# Side-chain changes in a nanobody against Enhancer of rudimentary homolog

The target was Enhancer of rudimentary homolog: MSHTILLVQPTKRPEGRTYADYESVNECMEGVCKMYEEHLKRMNPNSPSITYDISQLFDFIDDLADLSCLVYRVDTQTYQPYNKDWIKEKIYVLLRRQAQQAGK

The starting nanobody, numbered sequentially like the target, was: EVQLVESGGGLVQPGRSLTLSCAASGFTFSGATMGWYRQAPGKQRELVAAILRQVTFYIDSVRGRFTISRDNAKNSIYLQMNSLRPEDTALYYCARIDVSDDTDSVTVYWGQGTQVTVSS

Co-folded model of the target and the binder:
Amino acid sequence: MSHTILLVQPTKRPEGRTYADYESVNECMEGVCKMYEEHLKRMNPNSPSITYDISQLFDFIDDLADLSCLVYRVDTQTYQPYNKDWIKEKIYVLLRRQAQQAGK
Amino acid sequence: EVQLVESGGGLVQPGRSLTLSCAASGFTFSGATMGWYRQAPGKQRELVAAILRQVTFYIDSVRGRFTISRDNAKNSIYLQMNSLRPEDTALYYCARIDVSDDTDSVTVYWGQGTQVTVSS
Repeated sequence: MSHTILLVQPTKRPEGRTYADYESVNECMEGVCKMYEEHLKRMNPNSPSITYDISQLFDFIDDLADLSCLVYRVDTQTYQPYNKDWIKEKIYVLLRRQAQQAGK
Repeated sequence: EVQLVESGGGLVQPGRSLTLSCAASGFTFSGATMGWYRQAPGKQRELVAAILRQVTFYIDSVRGRFTISRDNAKNSIYLQMNSLRPEDTALYYCARIDVSDDTDSVTVYWGQGTQVTVSS
């Protein structure tokens, strides 16, 4: 739907910068989760799958030197940039946003 | 058509454990956000726990006591409920949670629910 480009800088070293693209914002947010899951697999190679709390993911994101995304907007035909805090909120919404809709 | 079938509810004493199960069909399970909601008498239905891929979220009142898990091969999610308290008494619903990419609007597909009663 909204083509989304994820921009990742794991450490302060710019040579470690990478990107990935996705067909939607939600797929991009799943991609961020997958990035942490791959980190966990490297740290725990004998564990085939590890579930984790969202707070652990958010700590991992906070430890990245930078994380941002560019979201394509059809109405302006441009990419809108969003930062770490926006990304964390979108992931939180994917898991938690019932209370606002129930109140309406 | 989305179908969610809960099981495992019952009457238990405080401090005991139950495992809820939910079998899902009619959608691509492995990419879906799934959750458990509950509704106590006279209260609104509330999220208890959710899982997307392997990331989990819990409300504070159940954190440390409840564990959500998923088995993509069986198209199922589970809720392990330990140290049950009377305030956990509710009808528990399995849910598929769809969040709109652009508006953050939420659509929830519900099961029929399974009753959990925690009482002396």

Nothing here was measured; every structure and outcome was a computed prediction.

1. We began with L to Y at position 52, in the binder's CDR2 loop, where leucine rested against target E30, L94 and L95. When this change was modeled, the stability of the complex was essentially unaffected. Tyrosine kept both target leucines and exchanged E30 for C33, so it probably did much the same job. The starting design remained our template, the best design so far.

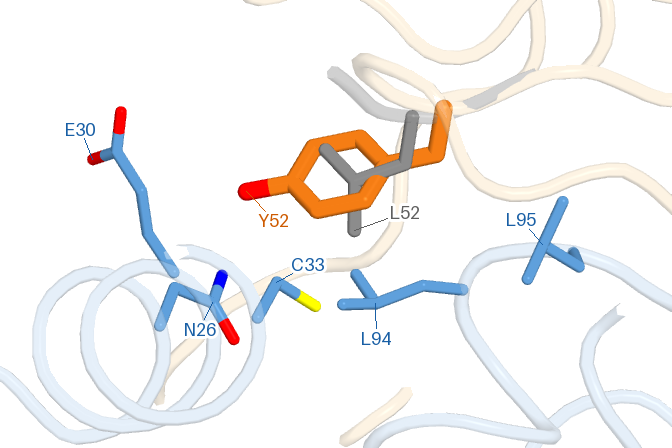
L to Y at position 52, with the old side chain gray, the new one orange, and target E30, C33, L94 and L95 blue. Each close-up shows one of several predicted models, with close polar atoms joined by dashes; the text counts only contacts that most of the models share.

2. Next came I to N at position 51 and L to R at position 52. The isoleucine only grazed target T51 and L95, while the leucine met E30, L94 and L95. With both changes in place, the binder was predicted to underperform the template. Arginine formed a salt bridge with target E30 but left both leucines, perhaps a poor trade for nonpolar packing, although position 51 could also have mattered.

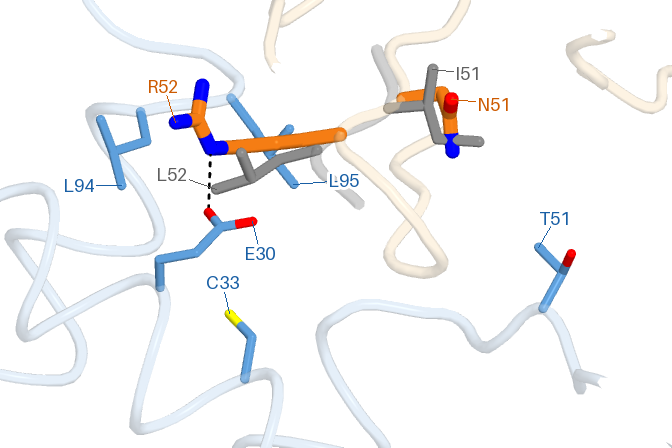
I to N at position 51 and L to R at position 52, near target E30, L94 and L95.

3. Then we had A to F at position 50, where the small CDR2 alanine lay against target L95. With phenylalanine, the binder was expected to bind far less avidly. No reliable bound arrangement emerged, so there were no contacts to read. The rigid ring may simply have lacked room.

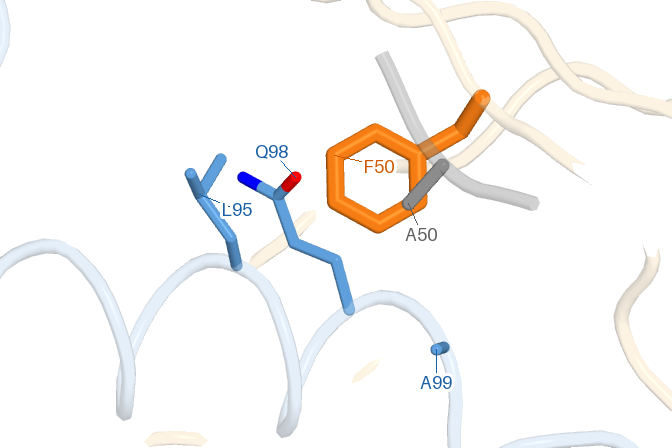
A to F at position 50, near target L95, Q98 and A99.

4. Further along CDR2 came V to L at position 55, where valine touched target Y52, I54 and L95. Once the binder carried leucine, its predicted affinity rose, and this variant became the template. Leucine kept those partners and added target D53 and L57. Its extra carbon probably let it reach further into this largely hydrophobic patch.

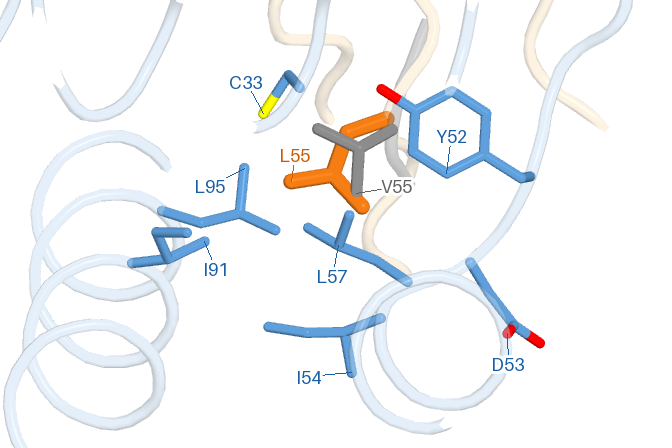
V to L at position 55, among target Y52, D53, I54, L57 and L95.

5. This variant combined Q to R at position 54, D to R at position 98 and V to I at position 108. The glutamine touched target E37, T51 and Y52; the other two, in CDR3, had no lasting contact. Carrying all three, the binder was about unchanged in predicted binding, so the template stayed. Binder R54 gained a salt bridge to target E37 and reached S49 and I50, while binder R98 found no partner and I108 skimmed target Q98. Extra contacts evidently did not guarantee a gain.

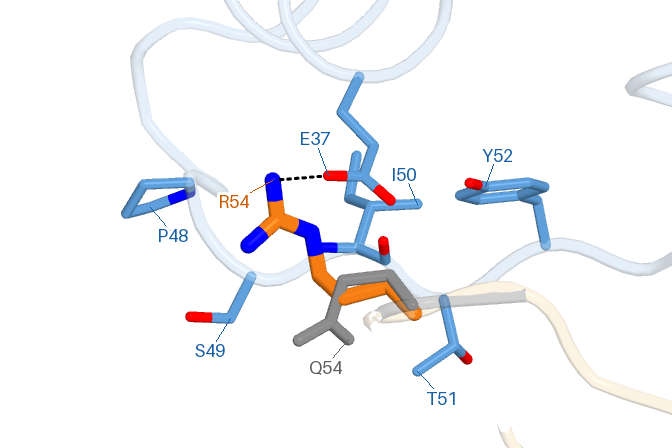
Q to R at position 54, beside target E37, S49, I50 and Y52.

6. Two familiar changes were then paired: L to Y at position 52 and Q to R at position 54. In this template, the leucine touched target E30, and the glutamine E37, T51 and Y52. For the pair, the model expected binding to fall. Tyrosine added target L95 and arginine bridged to E37, but binder R53, between them, lost packing and sat near the positive target K34. Disturbing that neighbor may have outweighed the gains.

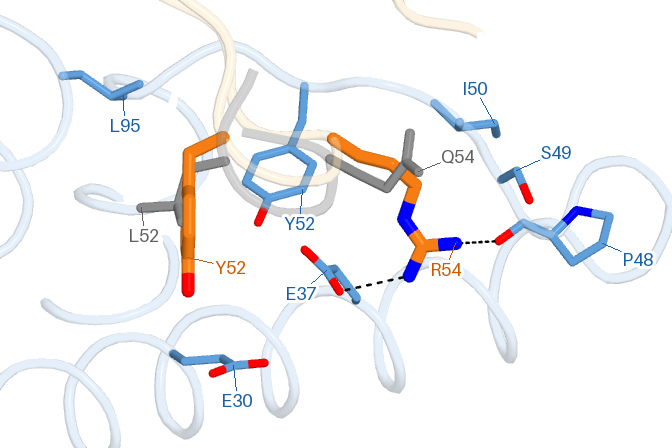
L to Y at position 52 and Q to R at position 54, with target E30, E37 and L95.

7. Next were A to I at position 50, I to D at position 97 and D to Y at position 102. The first two had no steady partner in this template, and the third brushed target M1. When these changes were modeled, the complex was destabilized. Binder I50 met target L95 and binder Y102 hydrogen-bonded to the backbone of target M1, but the new aspartate hardly reached target R97. A poorly compensated charge was one possible cost.

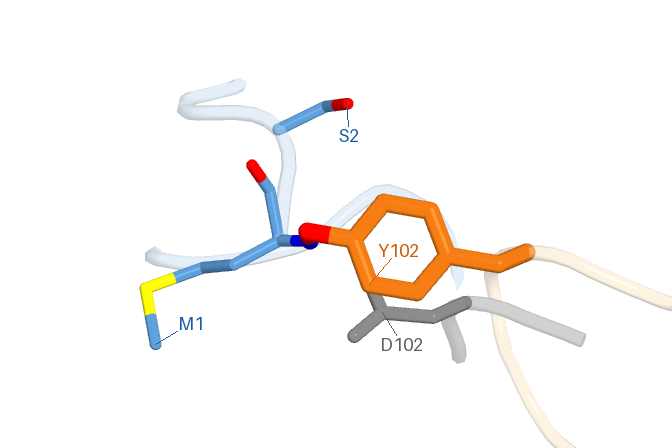
D to Y at position 102, beside target M1 and S2.

8. Back in CDR2 came L to V at position 52, L to F at position 55 and F to P at position 57. The old residues touched, respectively, target E30, the patch around I54, and L95. With these in place, the binder was predicted to fall far short of the template, and it could not be placed with confidence. Proline may have distorted the backbone, or phenylalanine overfilled the patch.

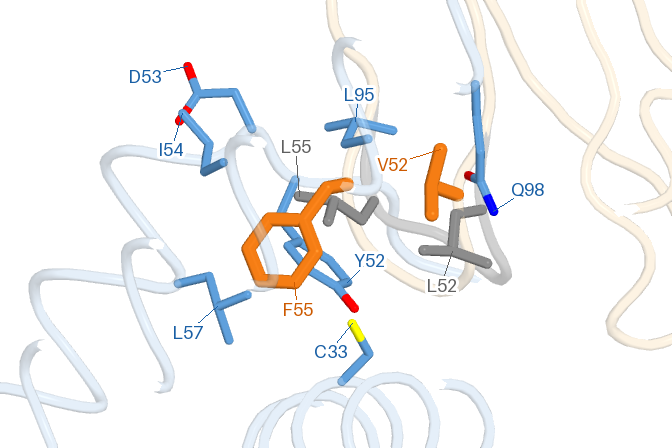
L to V at position 52 and L to F at position 55, laid onto the template's pose near target Y52, I54 and L95.

9. We then saw R to W at position 53, F to I at position 57 and D to W at position 102. The arginine lay along target E30 and K34 and paired with E37, the phenylalanine touched L95, and the aspartate grazed M1. With these changes, the binder was expected to bind much less avidly. Binder W53 met target M29, E30 and C33, binder I57 met target I54, Y92 and L95, and binder W102 scarcely reached target S2. Losing the salt bridge was a plausible cause, though not an isolated one.

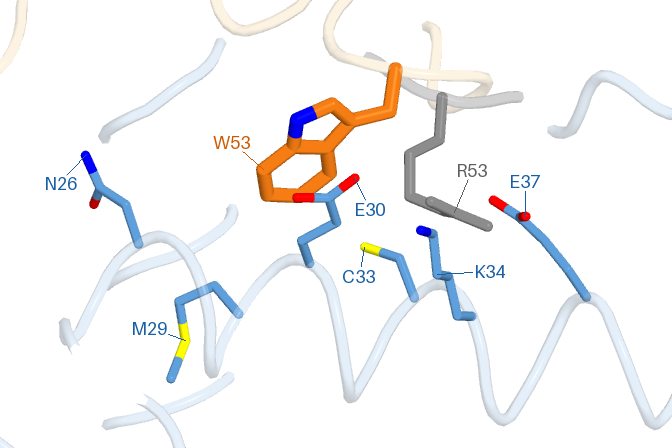
R to W at position 53, among target M29, E30, C33, K34 and E37.

10. Another variant joined Q to R at position 54, F to L at position 57 and I to L at position 97. The glutamine touched target E37, T51 and Y52, the phenylalanine L95, and the isoleucine nothing consistently. Once the binder carried all three, its predicted affinity rose, giving us a new template. Binder L57 nestled among target I54, Y92, L95 and R96, binder L97 reached target R97, and binder R54 lay along target S49 through Y52. Since that arginine had brought no gain in earlier combinations, the leucines' fit seemed the likelier explanation.

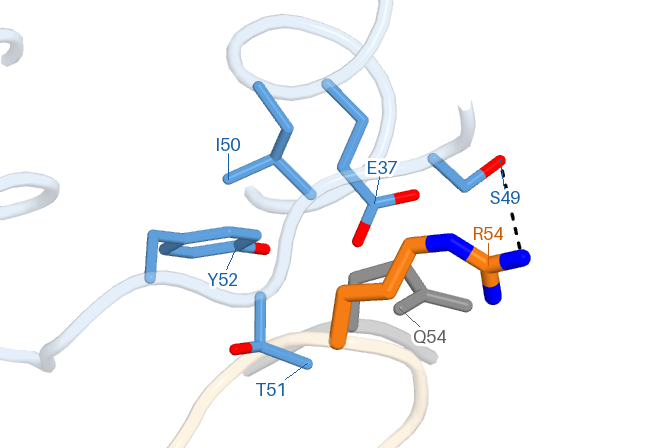
Q to R at position 54, alongside target S49, I50, T51 and Y52.

11. Then came R to Y at position 53 and L to Y at position 55. The arginine formed salt bridges with target E30 and E37, and the leucine sat among target Y52, I54, L57 and L95. Carrying both tyrosines, the binder was severely impaired in predicted binding. No trustworthy complex emerged; lost charge pairing, a crowded hydrophobic patch, or both could have been responsible.

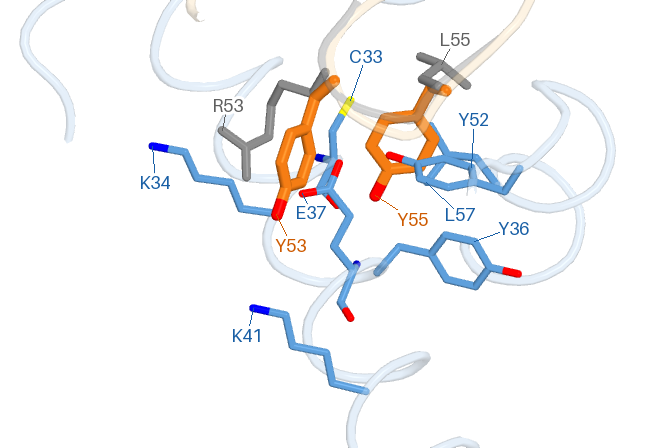
R to Y at position 53 and L to Y at position 55, laid onto the template's pose near target K34, E37, Y52 and L57.

12. Next we had A to I at position 50, V to Y at position 99 and D to F at position 101. The alanine touched target L95, the valine N26 and L94, and the aspartate hydrogen-bonded to the backbone of V25 and N26. For this set, the model expected binding to hold, and the template stayed. The binder shifted, bringing the isoleucine to target Q98 and A99 and both rings onto V93 and L94. New packing may have roughly balanced the aspartate's lost hydrogen bonds.

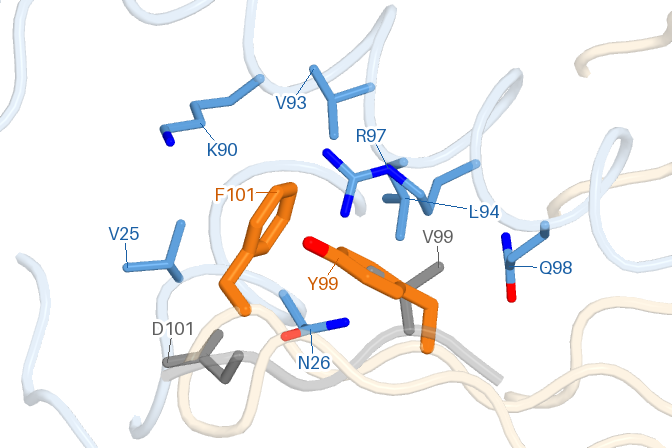
V to Y at position 99 and D to F at position 101, near target N26, V93 and L94.

13. This variant had L to V at position 55, L to I at position 97 and S to D at position 100. The leucines touched the hydrophobic patch and target R97, respectively, while the serine skimmed target N26. When these changes were modeled, the complex was greatly destabilized. Valine no longer reached target L57, isoleucine made only glancing contacts, and aspartate gained nothing. Undoing both leucines probably loosened the fit, though the added charge could have contributed.

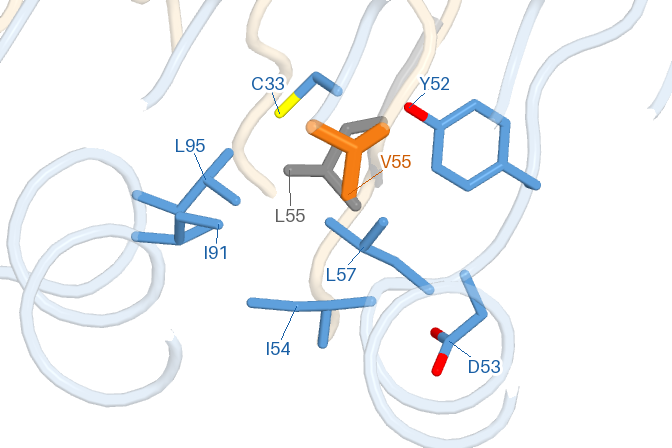
L to V at position 55, among target Y52, I54, L57 and L95.

14. D to Y at position 102 then appeared alone, replacing a residue that only brushed target M1. With tyrosine in place, the binder was predicted to roughly match the template, which was retained. The ring found target V71, while binder Y37 and D104 lost hydrogen bonds to target R97. Gains and losses may have canceled.

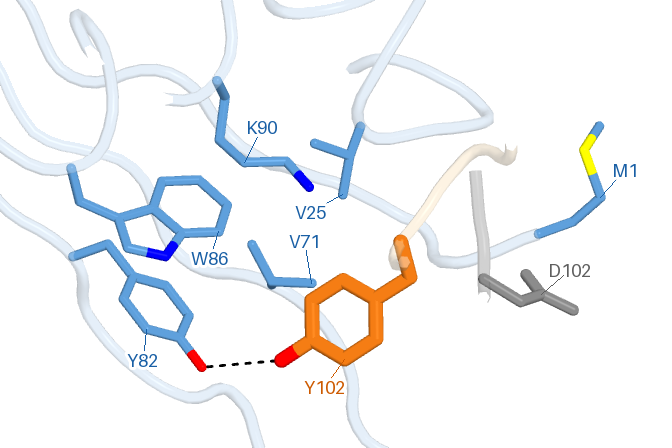
D to Y at position 102, with target M1 and V71.

15. Next came T to W at position 56 and D to W at position 101. The threonine paired backbone to backbone with target Y52 and I54, and the aspartate held the backbone of V25 and N26. With two tryptophans, the binder was expected to bind far less avidly. Yet the backbone pairing survived, and binder W101 reached target M29, K90, I91 and L94. Binder A50 and L52 lost target L95 and L94, respectively, so the bulk may have displaced existing packing, but the contacts did not explain so large a drop.

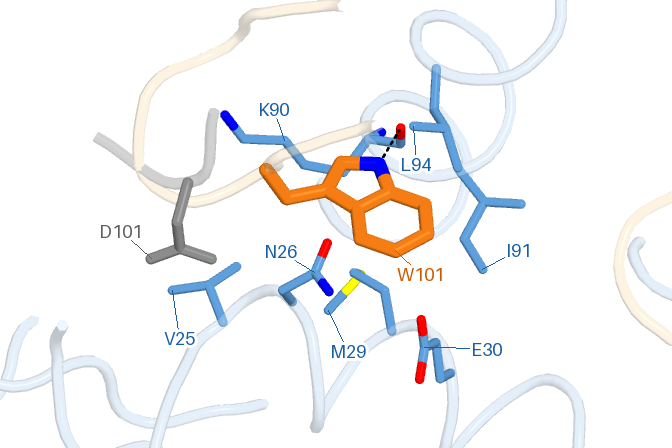
D to W at position 101, among target V25, N26, M29, K90 and L94.

16. We then had T to V at position 33, in CDR1, and V to I at position 108. The threonine grazed target L94 and L95, and the valine had no regular partner. Once the binder carried both, its predicted affinity rose, and this became the template. Binder V33 still only grazed those leucines, and I108 lightly met target Q98 and A99. A more hydrophobic rim may have helped, but such faint contacts explained little.

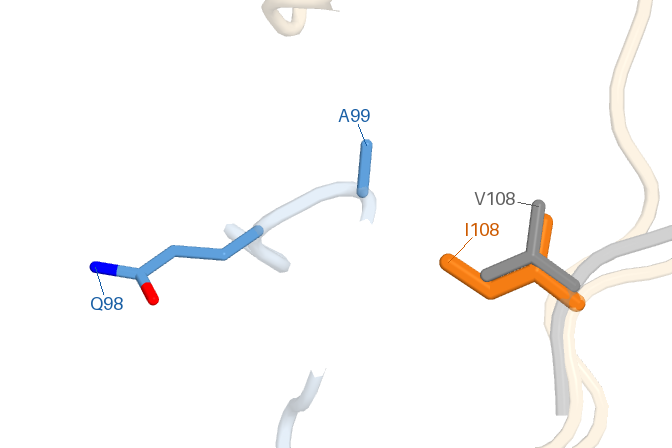
V to I at position 108, beside target Q98 and A99.

17. L to G at position 52 removed a side chain that now rested on target L95. For glycine, the model expected binding to fall. That contact nearly vanished, and binder V99 and D101 lost hydrogen bonds to target N26 and V25, respectively. The leucine probably supplied packing and helped steady the interface.

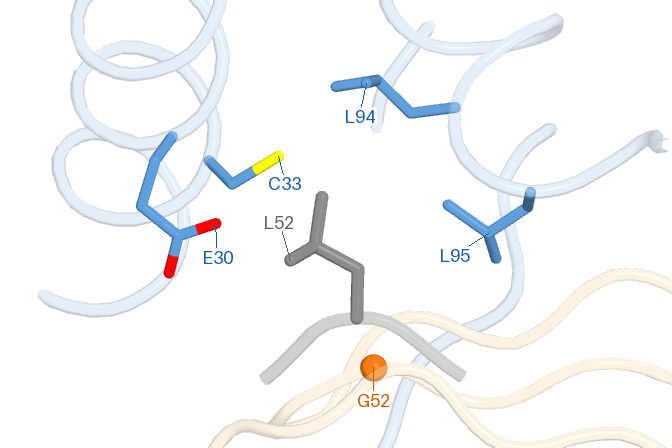
L to G at position 52, near target E30, C33, L94 and L95.

The best design overall was variant 16, predicted to bind far better than the start: EVQLVESGGGLVQPGRSLTLSCAASGFTFSGAVMGWYRQAPGKQRELVAAILRRLTLYIDSVRGRFTISRDNAKNSIYLQMNSLRPEDTALYYCARLDVSDDTDSVTIYWGQGTQVTVSS

It carried T to V at position 33, Q to R at position 54, V to L at position 55, F to L at position 57, I to L at position 97 and V to I at position 108, and its interface was modeled with confidence.

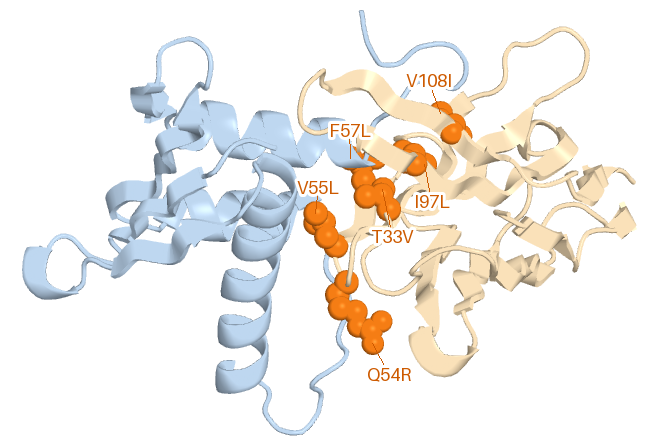
The whole final complex, with the target pale blue, the binder pale orange, and side chains that differ from the start as orange spheres.

So what did this target want? The predictions favored medium-sized aliphatic side chains in CDR2 against the hydrophobic surface around target I54, L57 and L95. Leucine at binder position 55 had the clearest support, and leucine at 57 belonged to a favorable combination. Position 52 favored leucine over glycine and tolerated tyrosine as a lone change.

Around that core, the favored design kept binder R53 paired with target E37, the backbone of binder positions 54 and 56 bonded to target Y52 and I54, and binder D101 holding the backbone of target V25 and N26. Binder L97, V99 and V106 supplied nonpolar packing against target R97.

The predictions disfavored phenylalanine at binder position 50. They also went strongly against variants with aromatics at 53 or 55, proline at 57, or tryptophans at both 56 and 101, although none of those changes was tried alone. Overall, they favored modest adjustments of shape over added bulk.